# Fitting an antibody to a charged strand surface

How do you grip a surface that mixes lysines, arginine and acidic residues with aromatic rings and strand backbone? Each asks something different of an antibody's loops. Our target is a peptidase C-terminal archaeal/bacterial domain-containing protein from a Verrucomicrobiota bacterium, possibly just one domain of it.

Target: MREDYWGGDLGSGEKKAVRQQLFKGNEYWFWLGTEVDKAKVSVHVYDSDGKLAEEPDSWEKGHFAAAHVIPKATGSYFIIVSVEQSPEERTHWALVYGFR

Starting antibody Fv: VH: DVQLQESGPSLVKPSQTLSLTCSVTGDVDGIHIVSWIRKFPGNRLEYMGYVFDDGSTLYNPSLKSRISITRDTSKNQYYLDLNSVTTEDTATYYCANDSSDYWGQGTLVTVSA VL: DIVLTQSPATLSVTPGNSVSLSCRASQSVRNRLHWYQQKSHESPRLLIKAVSTRLSGIPSRFSGSGSGTDFTLSINSVETEDFGMYFCQQDLRLPATFGGGTKLEIK

In silico complex, binder last:
Amino acid sequence: MREDYWGGDLGSGEKKAVRQQLFKGNEYWFWLGTEVDKAKVSVHVYDSDGKLAEEPDSWEKGHFAAAHVIPKATGSYFIIVSVEQSPEERTHWALVYGFR
Amino acid sequence: DVQLQESGPSLVKPSQTLSLTCSVTGDVDGIHIVSWIRKFPGNRLEYMGYVFDDGSTLYNPSLKSRISITRDTSKNQYYLDLNSVTTEDTATYYCANDSSDYWGQGTLVTVSA
Amino acid sequence: DIVLTQSPATLSVTPGNSVSLSCRASQSVRNRLHWYQQKSHESPRLLIKAVSTRLSGIPSRFSGSGSGTDFTLSINSVETEDFGMYFCQQDLRLPATFGGGTKLEIK
């Protein structure tokens, strides 16, 4: 089974959006990580109207973060990936998701 | 290391379309989210919308029927079109790289008969 | 949807004195509250992100505090270069929204 994957580089304080079609009836997790141990990252998911779509058990923990999404509607969602702080000028990040 | 500059007309008549260009120079590889923001007389700031790397957009609902944000990546330019303007659209218009919080200098657009 | 109310609208201060600027949100914005400065004839500049994190190059006399719905920007020993407009901003819900601003002016 192959999970979808996104990756890139961000500077400290920078952010990028990833767009993904999500389906009502599925339960999704998005996991964001970096190999830079001292970095702080965040991930947040919004519906197409800009409403926060993640569940309260979403979390941030240093160089890892996760967003839990149970879509109330099928549609396009924006996943905002951020490197909040990092000792590196550019921080390589990876985002994966899974669903059931 | 990134510079953004707004350009376009300073005077637009009611019912016309306001069209602005944001030209980006410098280290453009770090630009992932570009937004248009306006500042009304009286200092109220309003995000108008965003355009993302894949060309998708997210618009302020109050403007959704009138706004179009587009880009030309080969020219490093971003465009704002606001249709059917009224005098209430008089404002200073900014483009910004929201990825790293760099703002253009802003351009005043007056909507007047 | 999320309204940010800043007070006072204008704050007159003699350089050297300290001030606090208030921002209140209509609903919790968690820690997604940021502070911008805009001086005359300049674009807005981010000072503090996520309540309390100063950006590089921002003087230590600026500090932020608060949580949920009540937030404060403090400026210890105001300098003449600090006069201008200050806006709070939330980005928990998109599009981001700004408060109405506080004008910091010389007394």

Heavy and light chain residues carry the prefixes H: and L:, numbered sequentially along each chain; unprefixed residues are the target's. Every structure and binding outcome here is a computer prediction, with nothing measured. Each step mutates the parent sequence, our best design so far.

## Step 1: H:I33P

We begin in CDR-H1, where H:I33 rests against K15 and K16. Proline is predicted to weaken binding sharply. It only grazes K15, and the contacts of H:H32 with K16 and H:D54 with R19 disappear. Its rigid ring probably distorts the loop. We keep isoleucine.

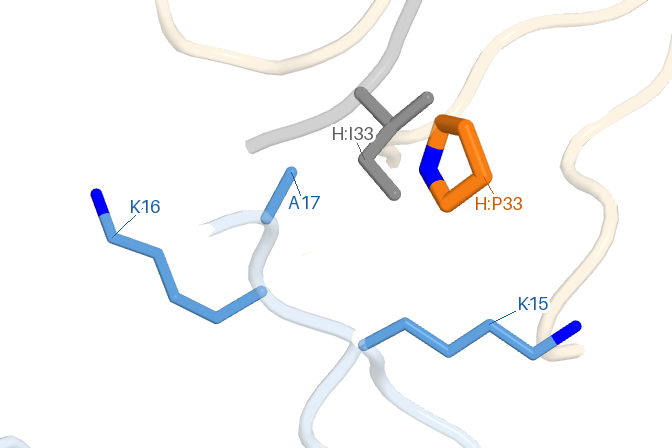
H:I33P beside K15, K16 and A17, with the old side chain gray, the new orange and target residues blue. These views use one predicted model apiece and draw its polar contacts as dashes; the text goes by what most predictions agree on, which may be fewer bonds.

## Step 2: L:D91N

In CDR-L3, L:D91 forms a salt bridge with K15 and hydrogen-bonds to Y46 through its backbone. Predicted affinity hardly moves with asparagine. The bridge goes but the backbone bond stays, suggesting the charge is dispensable. The parent sequence stands.

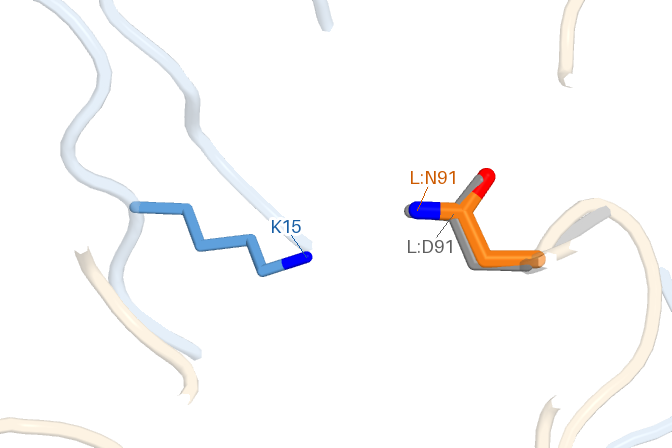
L:D91N with target K15.

## Step 3: L:L94R

Further along, L:L94 lies against Y46 and G50 and shares a backbone hydrogen bond with G50. Arginine leaves predicted binding about the same. It brings positive charge near K15, yet preserves the Y46 packing and the backbone bond, which may be what counts. Leucine stays.

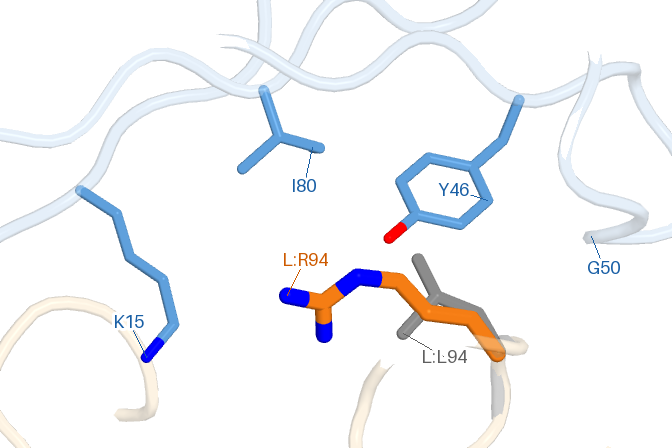
L:L94R among K15, Y46, G50 and I80.

## Step 4: H:S99Y

In CDR-H3, H:S99 hydrogen-bonds to the K15 backbone through both its main chain and its hydroxyl. Tyrosine is expected to reduce affinity. It leans on K15 but makes neither bond, and L:D91 loses its salt bridge. The ring seems too bulky for so close an approach, and we drop it.

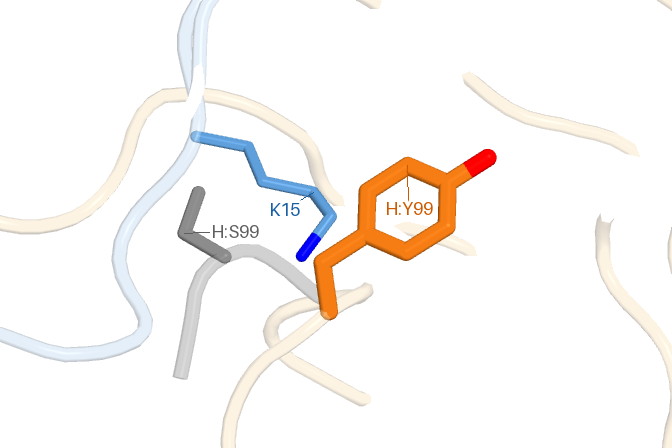
H:S99Y near K15, with the old binder laid onto the new pose.

## Step 5: L:R93N

Back in CDR-L3, L:R93 only brushes Y46, G50 and K51. This mutation is predicted to strengthen binding. Asparagine settles against K51 and hydrogen-bonds to the L52 backbone. A short, neutral amide plausibly suits a spot beside lysine better than another positive charge. L:R93N joins the parent sequence.

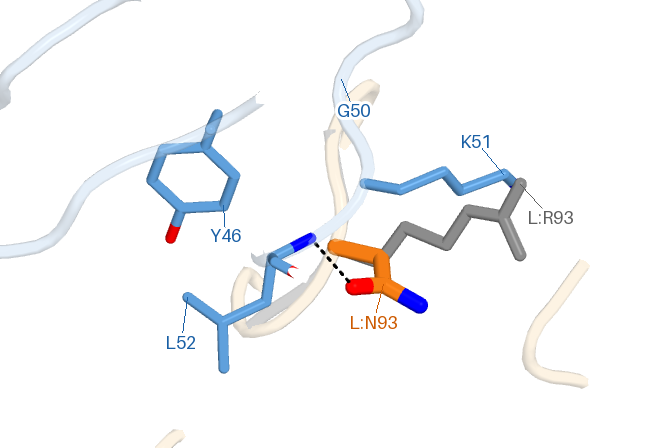
L:R93N with Y46, G50, K51 and L52.

## Step 6: H:S100Y

H:S100, in CDR-H3, sits against E14. With tyrosine, we expect reduced affinity. The ring gives up E14 and scarcely reaches K15. Some contacts form elsewhere, but H:I33 leaves K16 and L:N93 leaves K51, so the bulk may shift the whole fit. Serine remains.

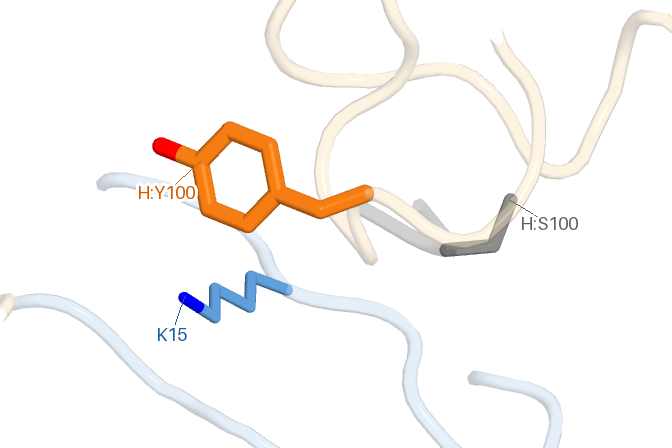
H:S100Y near K15, with the old binder laid onto the new pose.

## Step 7: L:L92V

L:L92 in CDR-L3 touches L52, while its backbone bonds to Y46. Valine has little predicted effect on binding. It still touches L52 and moves its backbone bond there, as L:N93 loses its own bond to L52. This looks like an even trade, and we retain leucine.

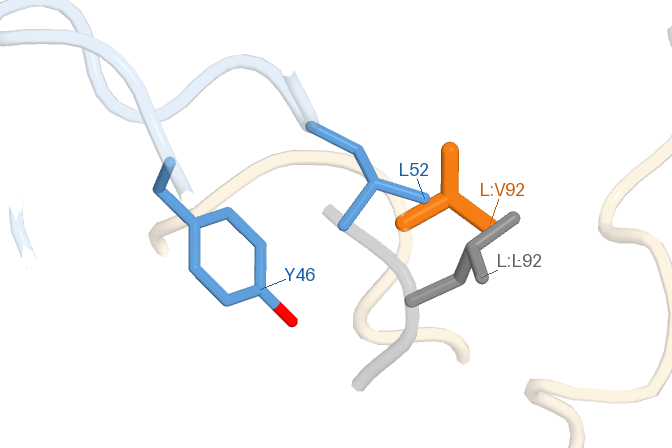
L:L92V with Y46 and L52.

## Step 8: H:V34F

H:V34 in CDR-H1 has no lasting contact with the target. Phenylalanine is expected to enhance affinity. It makes no lasting contact either, and L:K49 loses a hydrogen bond to the E84 backbone, so the contacts don't explain the gain. Perhaps the ring supports the loops from within. We carry H:V34F forward.

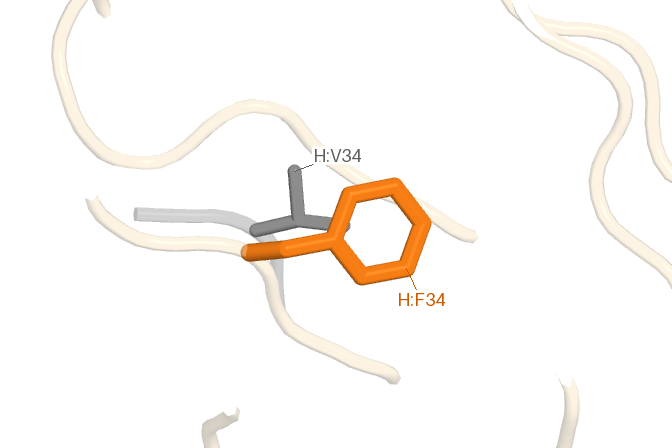
H:V34F, with no target residue close enough to draw.

## Step 9: H:H32D

Nearby, H:H32 lies against K16. Aspartate is predicted to weaken binding. It forms a salt bridge with K16, but H:D53 loses its own, and L:L92 and L:N93 each shed a contact. The two acids may be competing for one lysine. Histidine stays.

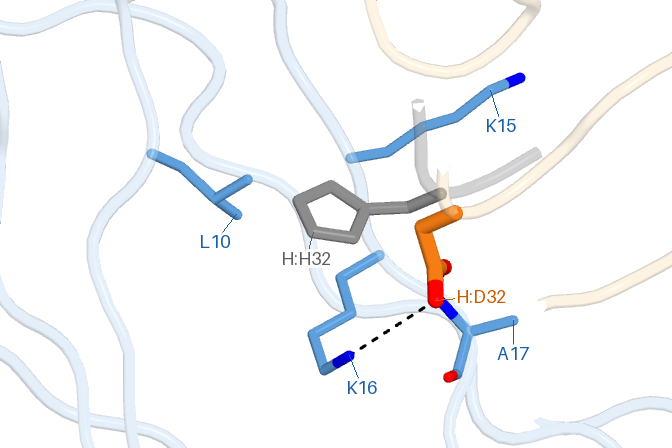
H:H32D with L10, K15, K16 and A17.

## Step 10: L:N93K

Now L:N93, which touches K51 and bonds to the L52 backbone. Reduced affinity is the prediction for lysine. Both contacts vanish, leaving only glancing ones with Y46 and G50, and L:R32 loses its Y46 bond. As with arginine, a long positive side chain appears ill suited beside K51. We keep asparagine.

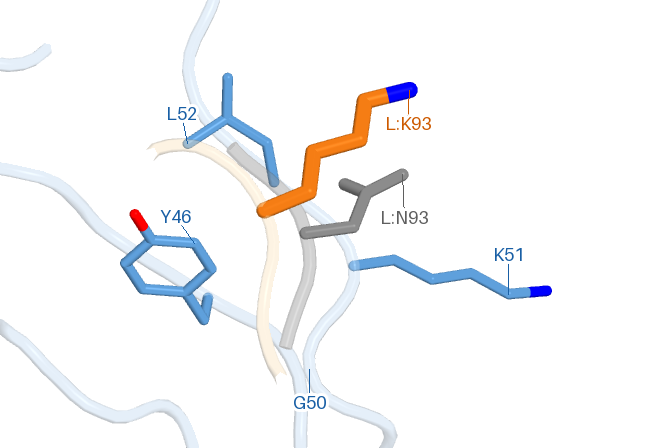
L:N93K with Y46, G50, K51 and L52.

## Step 11: L:L92V

We revisit L:L92, still touching L52 and bonded to Y46, now with H:F34 present. Predicted binding is essentially unchanged. Valine bonds to the L52 backbone and L:N93 loses both its contacts, while new links from H:S56 to R19 and H:D98 to K15 may compensate. The parent sequence holds.

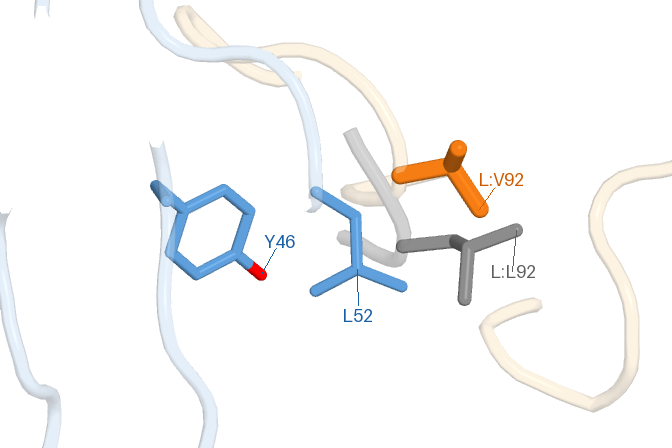
L:L92V beside Y46 and L52.

## Step 12: H:D54G

In CDR-H2, H:D54 forms a salt bridge with R19. Glycine here is expected to reduce affinity. It makes no stable contact and nothing else changes, which points to the lost charge pair, though added flexibility could contribute. Aspartate is retained.

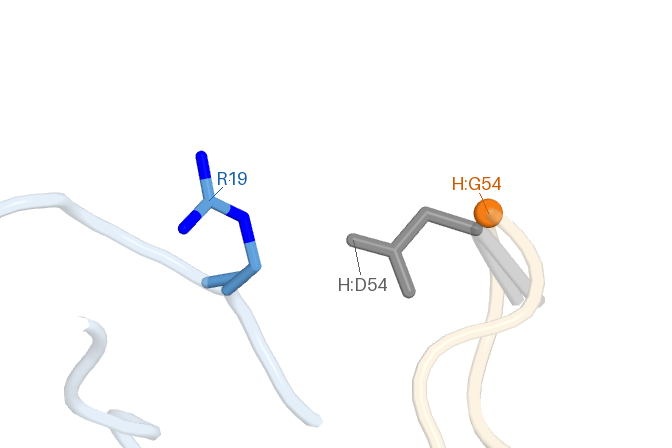
H:D54G with target R19.

## Step 13: L:D91N

In the current parent sequence, L:D91 makes only its backbone bond to Y46. Asparagine makes no appreciable difference to predicted affinity. That bond survives, consistent with the main chain doing the work here. We leave aspartate in place.

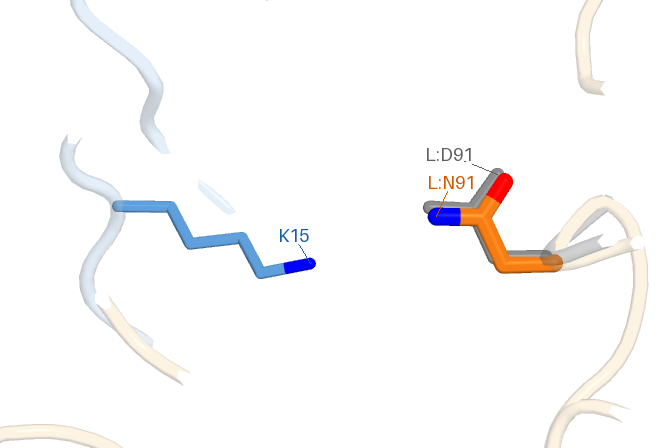
L:D91N near K15.

## Step 14: H:F52H

H:F52 in CDR-H2 lies against A17 and F78. Histidine is predicted to weaken binding drastically. No reliable pose emerges, so we cannot describe new contacts. Presumably a smaller, polar ring serves this hydrophobic patch poorly. Phenylalanine stays.

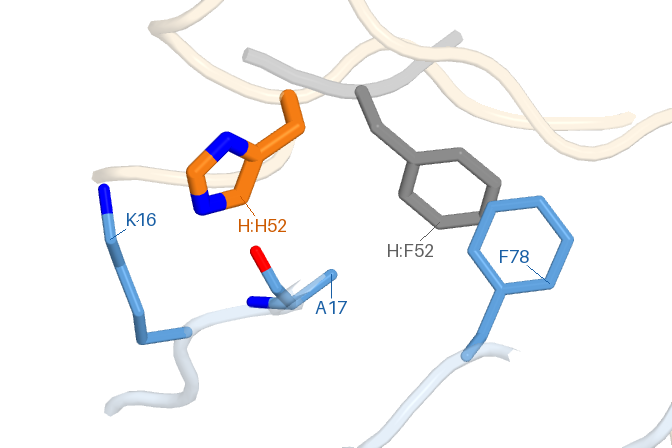
H:F52H with K16, A17 and F78.

## Step 15: H:S99D

We return to H:S99 and its two hydrogen bonds with the K15 backbone. Weaker binding is predicted for aspartate. It rests against acidic E14 and, like tyrosine, loses both bonds. Serine's small size and hydroxyl donor seem to matter, and we keep it.

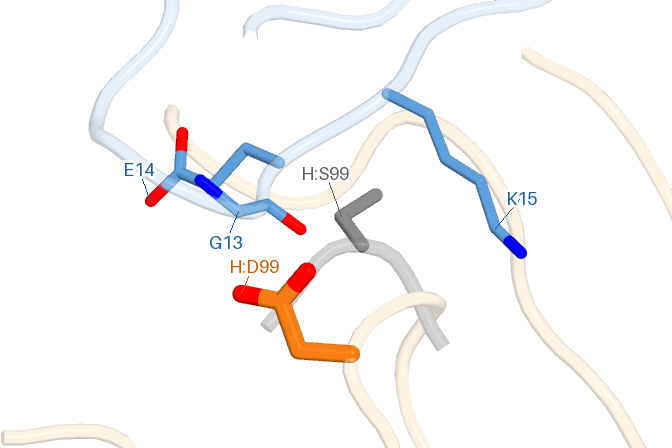
H:S99D with G13, E14 and K15, the old binder laid onto the new pose.

## What this target wants

The best design is L:R93N + H:V34F. It is predicted to bind far more strongly than the starting antibody, with a confidently modelled interface.

Final sequence: VH: DVQLQESGPSLVKPSQTLSLTCSVTGDVDGIHIFSWIRKFPGNRLEYMGYVFDDGSTLYNPSLKSRISITRDTSKNQYYLDLNSVTTEDTATYYCANDSSDYWGQGTLVTVSA VL: DIVLTQSPATLSVTPGNSVSLSCRASQSVRNRLHWYQQKSHESPRLLIKAVSTRLSGIPSRFSGSGSGTDFTLSINSVETEDFGMYFCQQDLNLPATFGGGTKLEIK

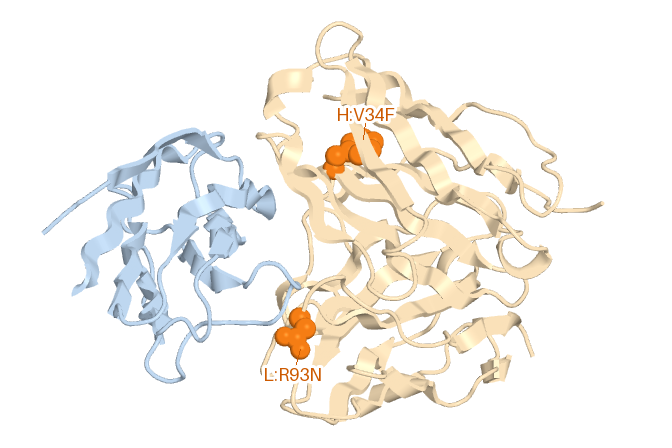
The final complex, target pale blue and binder pale orange, with side chains that differ from the start as orange spheres.

On the heavy chain, the predictions favor hydrophobic packing: H:F52 against A17 and F78, and H:I33 along K15 to A17. Around these, they favor an acid at H:54 for R19, histidine at H:32 while H:D53 pairs with K16, and small serines at H:99 and H:100 beside K15 and E14. Phenylalanine at H:34 apparently helps indirectly.

On the light chain, they favor a short, neutral amide at L:93, meeting K51 and the L52 backbone. L:91, L:92 and L:94 hydrogen-bond through their main chains and tolerate the substitutions tried.

The predictions argue against proline at H:33, histidine at H:52, glycine at H:54, tyrosine at H:99 or H:100, and positive charge at L:93. They also discourage aspartate at H:32 or H:99: a nearby lysine is not reason enough to add an acid.